# Fitting a minibinder to a YdhG-like domain

The target is a YdhG-like domain-containing protein. The surface covered by the binder is made mostly of strands and loops, with exposed tyrosines, prolines and glycines that offer both nonpolar packing and hydrogen bonds. The binder, a 64-residue minibinder, lays its first and third helices across this surface.

Target sequence: MSSTFLTVDEYIDSLSGKAKANATIVRKIIKESAPDAEEGIFYNMPGYKLNGPLVYFASYEKHIGFYPTPSGIETFKRELAIYKSAKGSVQFPLSKPMPLKLISKIVKFRVKDNLRLRVSPS

Starting binder sequence: GYWSEKELKIYEAAEELYQKLLKDPEMKKAFAKKLGLKDGKMTEEELQEAMPDILFDMVEALKQ

This is the structural model for those sequences.
């Protein structure tokens, strides 16, 4: 059974080399782009909440998995077209530089999307 | 958009589902089959990797 993490610091400390470097900078960009988000561990991976789930990421053998939800994927699908993706997720290969500007854009969009006023069904 | 109270309940349920699947091999095997995984086999890493998209699918199903 793999290690269970209680904090993102613990998660990143468990990594080494390129994986650790990439996870560290992705974390930094997310925190800078969403300074009011609550950072934590969800599904044993780093995640961020701001009025609900915001984004998640995880380091895998050959890629970073990034989960900006379906609205994030759909809104940025042209810029994400070069990456392997699913409805709510995208893979950033460790063999390529992390697209830090794109990640920042997506996270800032997700902040606005989560905080957008909705008509309450009260 | 803005996460409704019902959607936030689904988020909590997905966390609970993840914990149950880690502890119950028979439930994990059945769940893997529903996801279309061959032989009903799913590693803990594969389960972890799938969980955020599972949450998103559950929220989408709520909208139907």
């Amino acid at each position: 059974m793999s290690s269970t993490f209680l904090t993102v610091d613990e998660y990143i400390d468990s990594l080494s080399g390129k994986a650790k470097a990439n996870a560290t900078i992705v974390r930094k960009i997310i925190k800078e782009s969403a300074p009011d988000a609550e950072e934590g561990i969800f599904y044993n991976m780093p995640g961020y909440k701001l009025n609900g789930p915001l984004v998640y990421f995880a380091s895998y053998e050959k890629h970073i998995g990034f989960y900006p939800t379906p609205s994030g994927i759909e809104t940025f699908k042209r810029e994400l077209a070069i990456y392997k993706s699913a409805k709510g997720s995208v893979q950033f290969p460790l063999s390529k530089p992390m697209p830090l500007k794109l990640i920042s854009k997506i996270v800032k969009f997700r902040v606005k999307d989560n905080l957008r006023l909705r008509v309450s069904p009260s | 958009g803005y996460w409704s109270e019902k959607e936030l309940k689904i988020y909590e349920a997905a966390e609970e589902l993840y914990q149950k699947l880690l502890k119950d091999p028979e439930m994990k095997k059945a769940f893997a089959k529903k996801l279309g995984l061959k032989d009903g086999k799913m590693t803990e890493e594969e389960l972890q990797e799938a969980m955020p998209d599972i949450l998103f699918d559950m929220v989408e199903a709520l909208k139907q």

All structures and binding changes here are computed by a model, not measured. Each step is compared with the reference, the best design so far. Target residues are labelled as such, and all others belong to the binder.

## Step 1: L55->F

L55, on helix 3, only grazes target Y43, P53 and Y56. The sequence containing L55->F is predicted to bind more tightly and becomes the reference.

F55 rests against target P53, and the larger ring probably fills space that leucine leaves open. Nearby, Q48 and E49 gain hydrogen bonds to target Y60, and E49 also reaches target Q91, although F56 loses contact with target Y67.

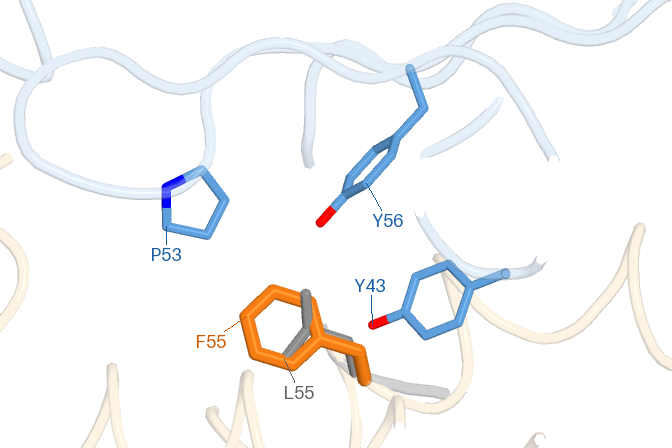
L55->F beside target Y43, P53 and Y56, with the old side chain gray, the new one orange and the target's residues blue. In every panel, a dashed line is a polar contact in that particular model; only those that persist from model to model count as bonds in the text.

## Step 2: E49->D, D53->N, E60->F

On helix 3, E49 hydrogen-bonds to target H63 and Q91, D53 bonds to target G88 and S89, and E60 brushes target K87. With these substitutions installed, the design is expected to be an inferior binder, so the reference stands.

D49 bonds to target Y67 but seems too short to reach the histidine and glutamine. N53 loses target S89, while F60 settles against target T69 and P70. The lost polar contacts may outweigh the added packing.

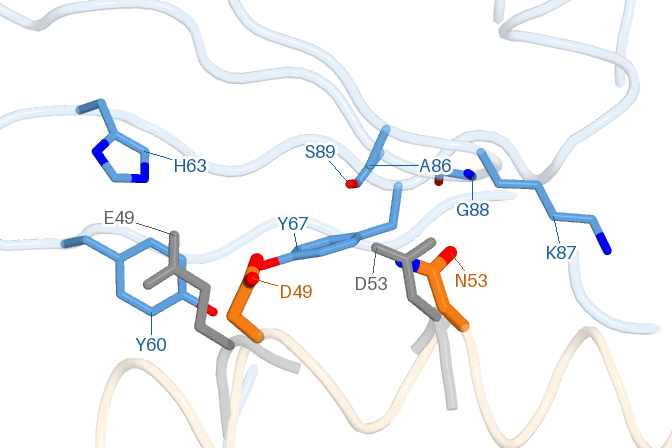
E49->D and D53->N near target Y60, H63, Y67, G88 and S89.

## Step 3: Y11->V, E60->K

Y11, on helix 1, lies against target F42, K49 and P53, while E60 only skims target K87. The binder carrying both substitutions underperforms the reference in predicted binding and is set aside.

Neither new residue holds a steady contact. Valine is probably too short to span the gap, though the charge reversal near a target lysine could also contribute.

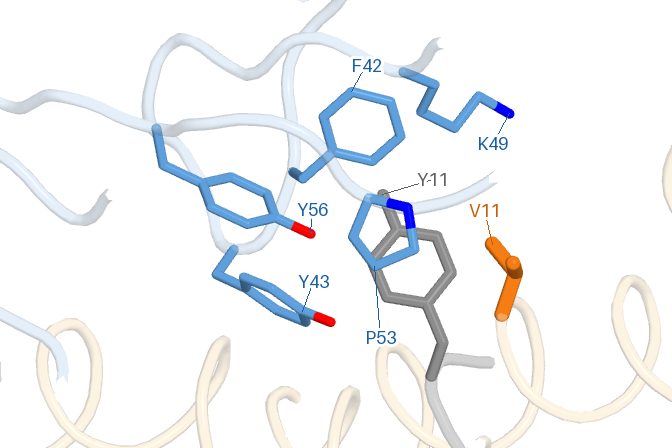
Y11->V with target F42, Y43, K49, P53 and Y56.

## Step 4: F56->W

F56, on helix 3, sits against target T69, P70 and G88. The sequence containing F56->W is predicted to bind more loosely and is not kept.

W56 retains target T69 and P70 but leaves target G88, and Y11, P52 and F55 all lose some packing. The bulkier ring appears to disturb the fit of other residues.

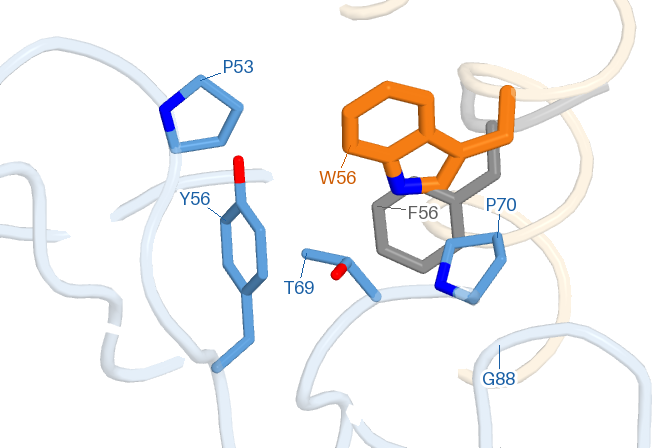
F56->W among target P53, Y56, T69, P70 and G88.

## Step 5: E44->F, M51->F

On helix 3, E44 scarcely reaches target S2, and M51 leans on target Y43. With both phenylalanines installed, the model predicts a far inferior binder, and the reference is unchanged.

F44 meets target M1, and F51 stays on target Y43. However, Y18 loses its hydrogen bond to the backbone of target Y43, and Q48 loses its bond to target Y60. A rigid ring replacing flexible methionine may crowd this region, but the two substitutions cannot be separated.

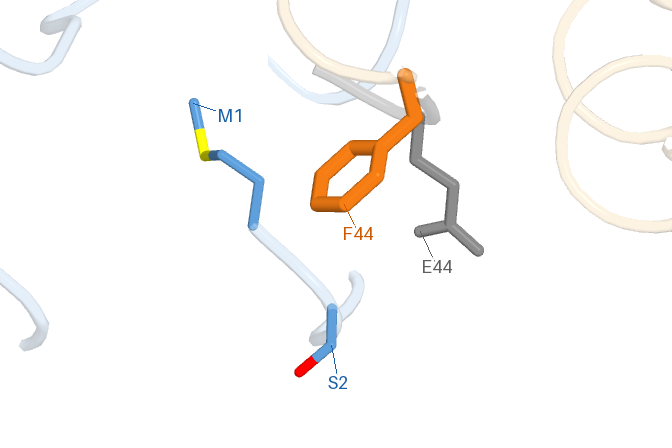
E44->F beside target M1 and S2.

## Step 6: Y18->F, F56->Y

Y18, on helix 1, contacts target Y43 and N44 and hydrogen-bonds to the former's backbone. F56 touches target T69, P70 and G88. This variant falls far behind the reference in modelled binding and is dropped.

F18 keeps the packing but lacks the hydroxyl needed for the bond, while the binder's new Y56 loses target G88. Removing one hydroxyl and adding another in a snug site could both be costly.

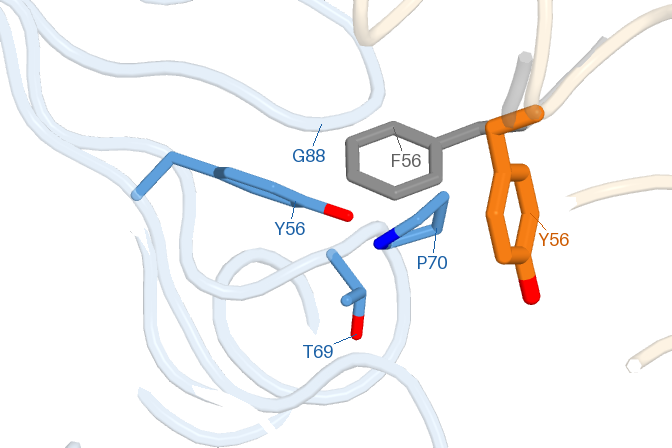
F56->Y with target Y56, T69, P70 and G88.

## Step 7: W3->Y, S4->M, Y11->M

On helix 1, W3 covers target G52 and P53 and hydrogen-bonds to target P53 and N114. S4 has no steady partner, and Y11 contacts target F42, K49 and P53. The sequence containing all three substitutions is predicted to bind more tightly and becomes the reference.

Neither Y3 nor M4 holds a steady contact. M11 keeps target F42 and K49, and F56 gains target Y56 and Y67. Methionine has the reach that valine lacks, and a less bulky helix 1 may let helix 3 settle better. No single substitution can take the credit.

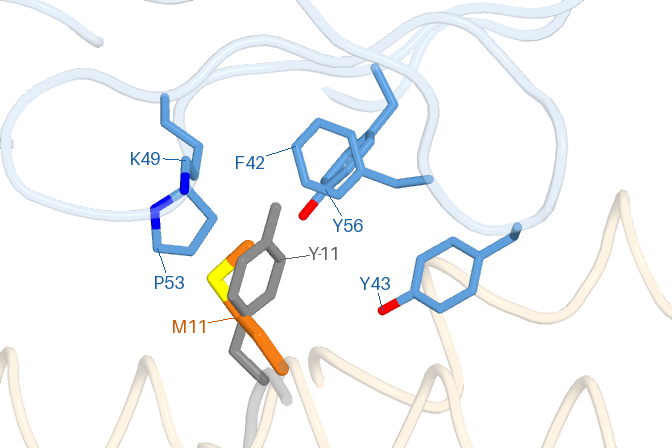
Y11->M with target F42, Y43, K49, P53 and Y56.

## Step 8: K28->L, E49->K, F56->W

K28, on helix 2, has no lasting contact with the target. E49 bonds to target H63 and Q91, and F56 now nestles among target Y56, Y67, T69, P70 and G88. With these substitutions installed, the binder is expected to be far inferior, and none is kept.

L28 remains unengaged. The binder's K49 loses glutamate's side-chain bonds, plausibly because a charged lysine cannot accept hydrogen bonds. W56 gains target P53 but gives up target Y56, Y67 and G88.

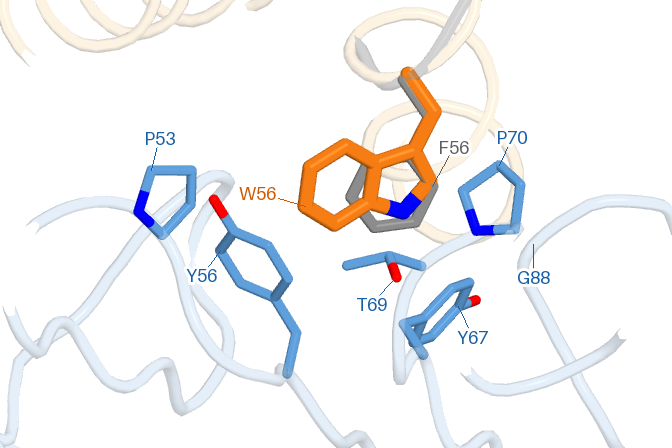
F56->W among target P53, Y56, Y67, T69, P70 and G88.

## Step 9: F55->L, F56->W

F55 rests on target P53, next to F56 in its site around target Y67 and P70. The binder carrying this pair of substitutions trails the reference in predicted binding, so both phenylalanines stay.

L55 and W56 each touch target P53 and Y56, but W56 leaves target Y67 and G88, and E49 loses bonds to target Y60, H63 and Y67. The result agrees with steps 1 and 4, which favor phenylalanine at each position separately.

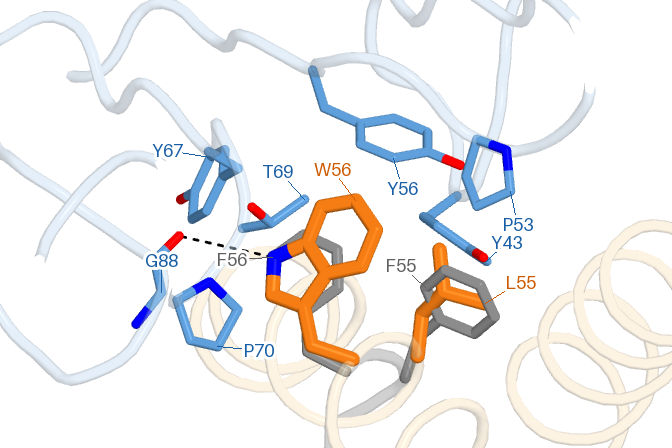
F55->L and F56->W near target Y43, P53, Y56, Y67 and P70.

## Step 10: E44->R, Q48->R

E44 now hydrogen-bonds to the backbone of target M1. Q48, also on helix 3, bonds to the backbone of target Y43 and N44 and to target Y60, while lying against target M45. The sequence containing both arginines is predicted to bind far more loosely and is discarded.

The model cannot place this binder reliably, so there are no new contacts to interpret. Arginine may be too long for the site of Q48, and it cannot both donate and accept hydrogen bonds as an amide does.

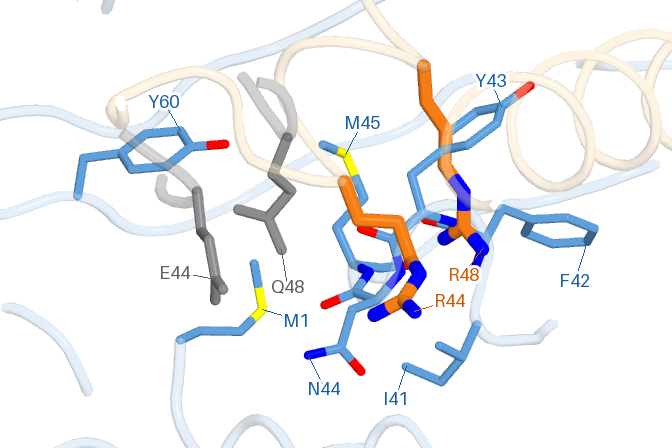
E44->R and Q48->R, laid onto the reference pose, near target M1, Y43, N44, M45 and Y60.

## Step 11: L8->E, F56->W

L8, on helix 1, makes no steady contact, while F56 occupies its site by target Y56, Y67, P70 and G88. With these substitutions installed, the design is computed to be an inferior binder, and the reference holds.

E8 forms a salt bridge with target K49. W56 again loses target Y56, Y67 and G88, and the E49 backbone loses its hydrogen bonds to the target. The new charge pair apparently cannot make up for the tryptophan.

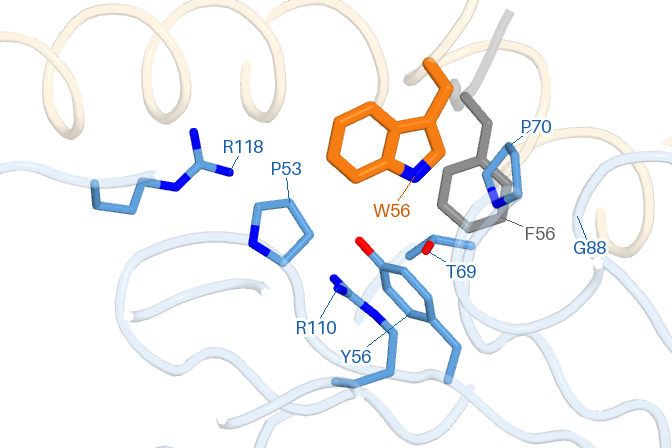
F56->W with target P53, Y56, T69, P70 and G88.

## Step 12: E15->Q, F56->D

E15, on helix 1, lies against target Y43 and bonds to its backbone. F56 contacts target Y56, Y67, T69, P70 and G88. This variant underperforms the reference in modelled binding and is not carried forward.

The binder shifts on the target. Q15 preserves the old contacts and adds target F42, but D56 merely grazes target P70. The likelier cause is the small, charged aspartate, which cannot replace the ring's nonpolar packing.

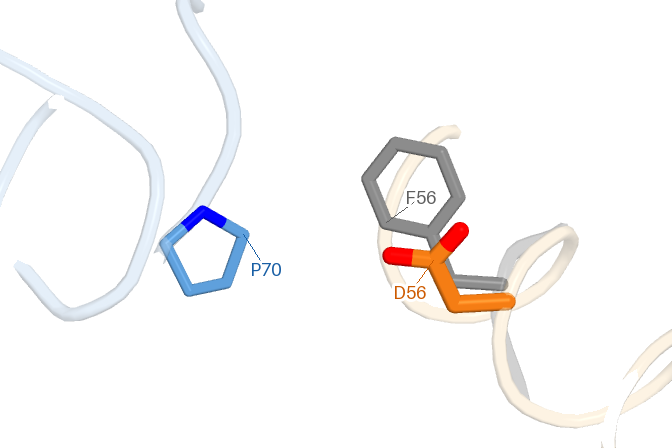
F56->D beside target P70, with the old binder laid onto the new pose.

## Step 13: Q48->F

Q48 links target Y43, N44 and Y60 through hydrogen bonds and touches target M45. The sequence containing Q48->F is predicted to bind far more loosely, so glutamine stays.

F48 finds no steady partner, the binder shifts, and M11 and A14 lose their packing. This lone substitution suggests that the amide's bonds help position the whole binder, which would also fit step 10.

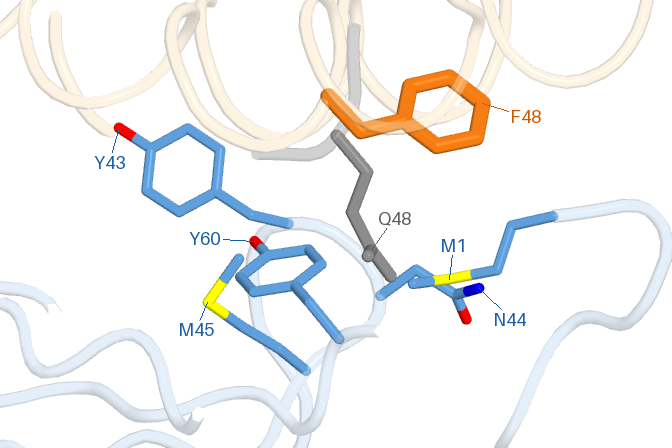
Q48->F with target M1, Y43, N44, M45 and Y60.

## Step 14: A14->N, F56->W

A14, on helix 1, sits against target Y43, and F56 fills its site around target Y67, P70 and G88. With both substitutions installed, the binder is expected to be inferior, and neither is retained.

N14 adds a hydrogen bond to target Y43. W56 this time keeps all of phenylalanine's partners and adds target P53, while D53 moves from target G88 to the backbone of target S89. These contacts do not readily explain the decline, though it matches the other tryptophan variants.

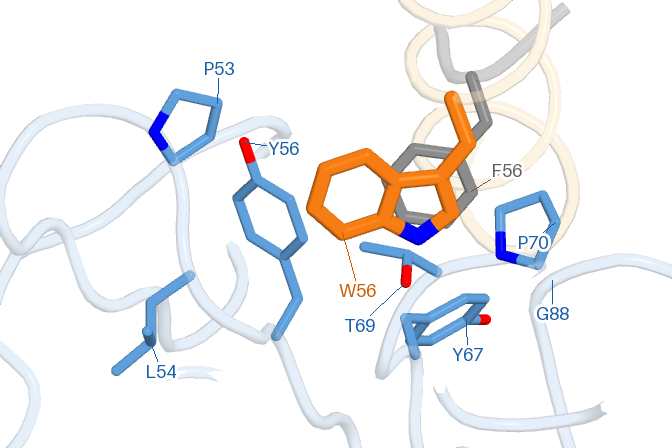
F56->W among target P53, L54, Y56, Y67, T69, P70 and G88.

## Step 15: G1->S, P52->A, F56->D

G1, at the binder's N-terminus, brushes target P121. P52, on helix 3, fits against target Y43, M45 and Y67, and F56 spans target Y56, Y67, T69, P70 and G88. The binder carrying these substitutions falls far short of the reference in predicted binding and is set aside.

S1 only skims target R118, A52 keeps just target Y67, and D56 keeps just target P70. E49 also loses target Y60 and H63. Removing both rings probably strips too much packing from helix 3.

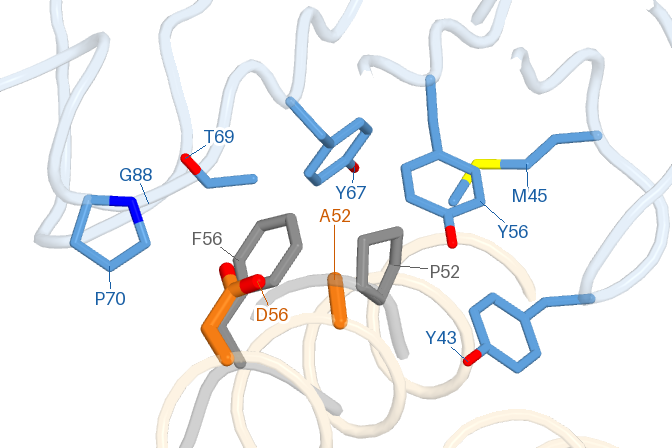
P52->A and F56->D near target Y43, M45, Y56, Y67 and P70.

## Step 16: G1->S, L8->K

G1 lightly touches target P121, and L8 has no steady partner. The sequence containing both substitutions is predicted to bind more tightly and becomes the reference.

S1 only grazes target S120, and K8 makes no lasting contact, so the contacts do not explain the gain.

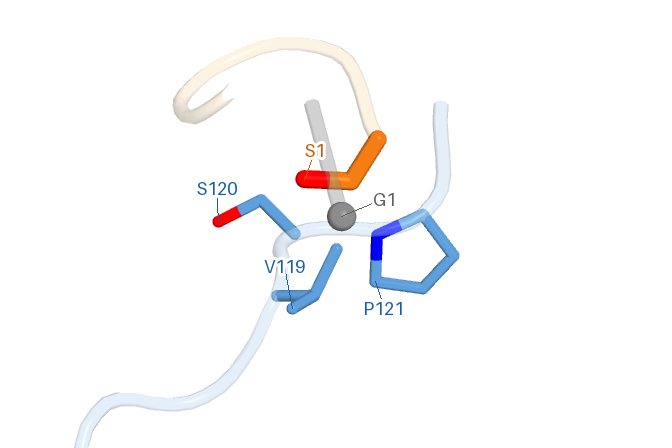
G1->S beside target V119, S120 and P121.

## The resulting design

The best design overall comes from step 16 and carries G1->S, W3->Y, S4->M, L8->K, Y11->M and L55->F. It is predicted to bind far better than the starting design, and its interface is modelled with confidence.

Final binder sequence: SYYMEKEKKIMEAAEELYQKLLKDPEMKKAFAKKLGLKDGKMTEEELQEAMPDIFFDMVEALKQ

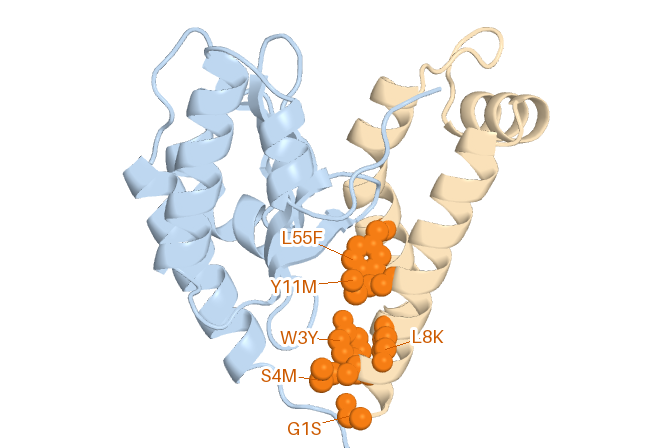
The final complex, with the target pale blue, the binder pale orange and the side chains that differ from the start as orange spheres.

## What this target wants from a binder

The predictions favor an interface carried by helix 3. Its polar part calls for glutamine at 48 to bond with the backbone of target Y43 and N44, glutamate at 49 to reach target H63 and Q91, and aspartate at 53 beside target G88 and S89. Its nonpolar part calls for flexible M51, compact P52 and phenylalanines at 55 and 56. The evidence is most direct for positions 48, 55 and 56, each of which is changed alone.

On helix 1, the favored designs keep A14, E15 and Y18 around target Y43, and a long, nonpolar side chain such as methionine at 11 to reach target F42 and K49.

The predictions argue against a bulky replacement for Q48, a shorter or positively charged residue at 49, and tryptophan, tyrosine or aspartate at 56. They also caution against trimming side chains at 11, 18 and 52, although those changes only occur alongside others. An added salt bridge or hydrogen bond is not expected to help if the fit of helix 3 suffers at the same time.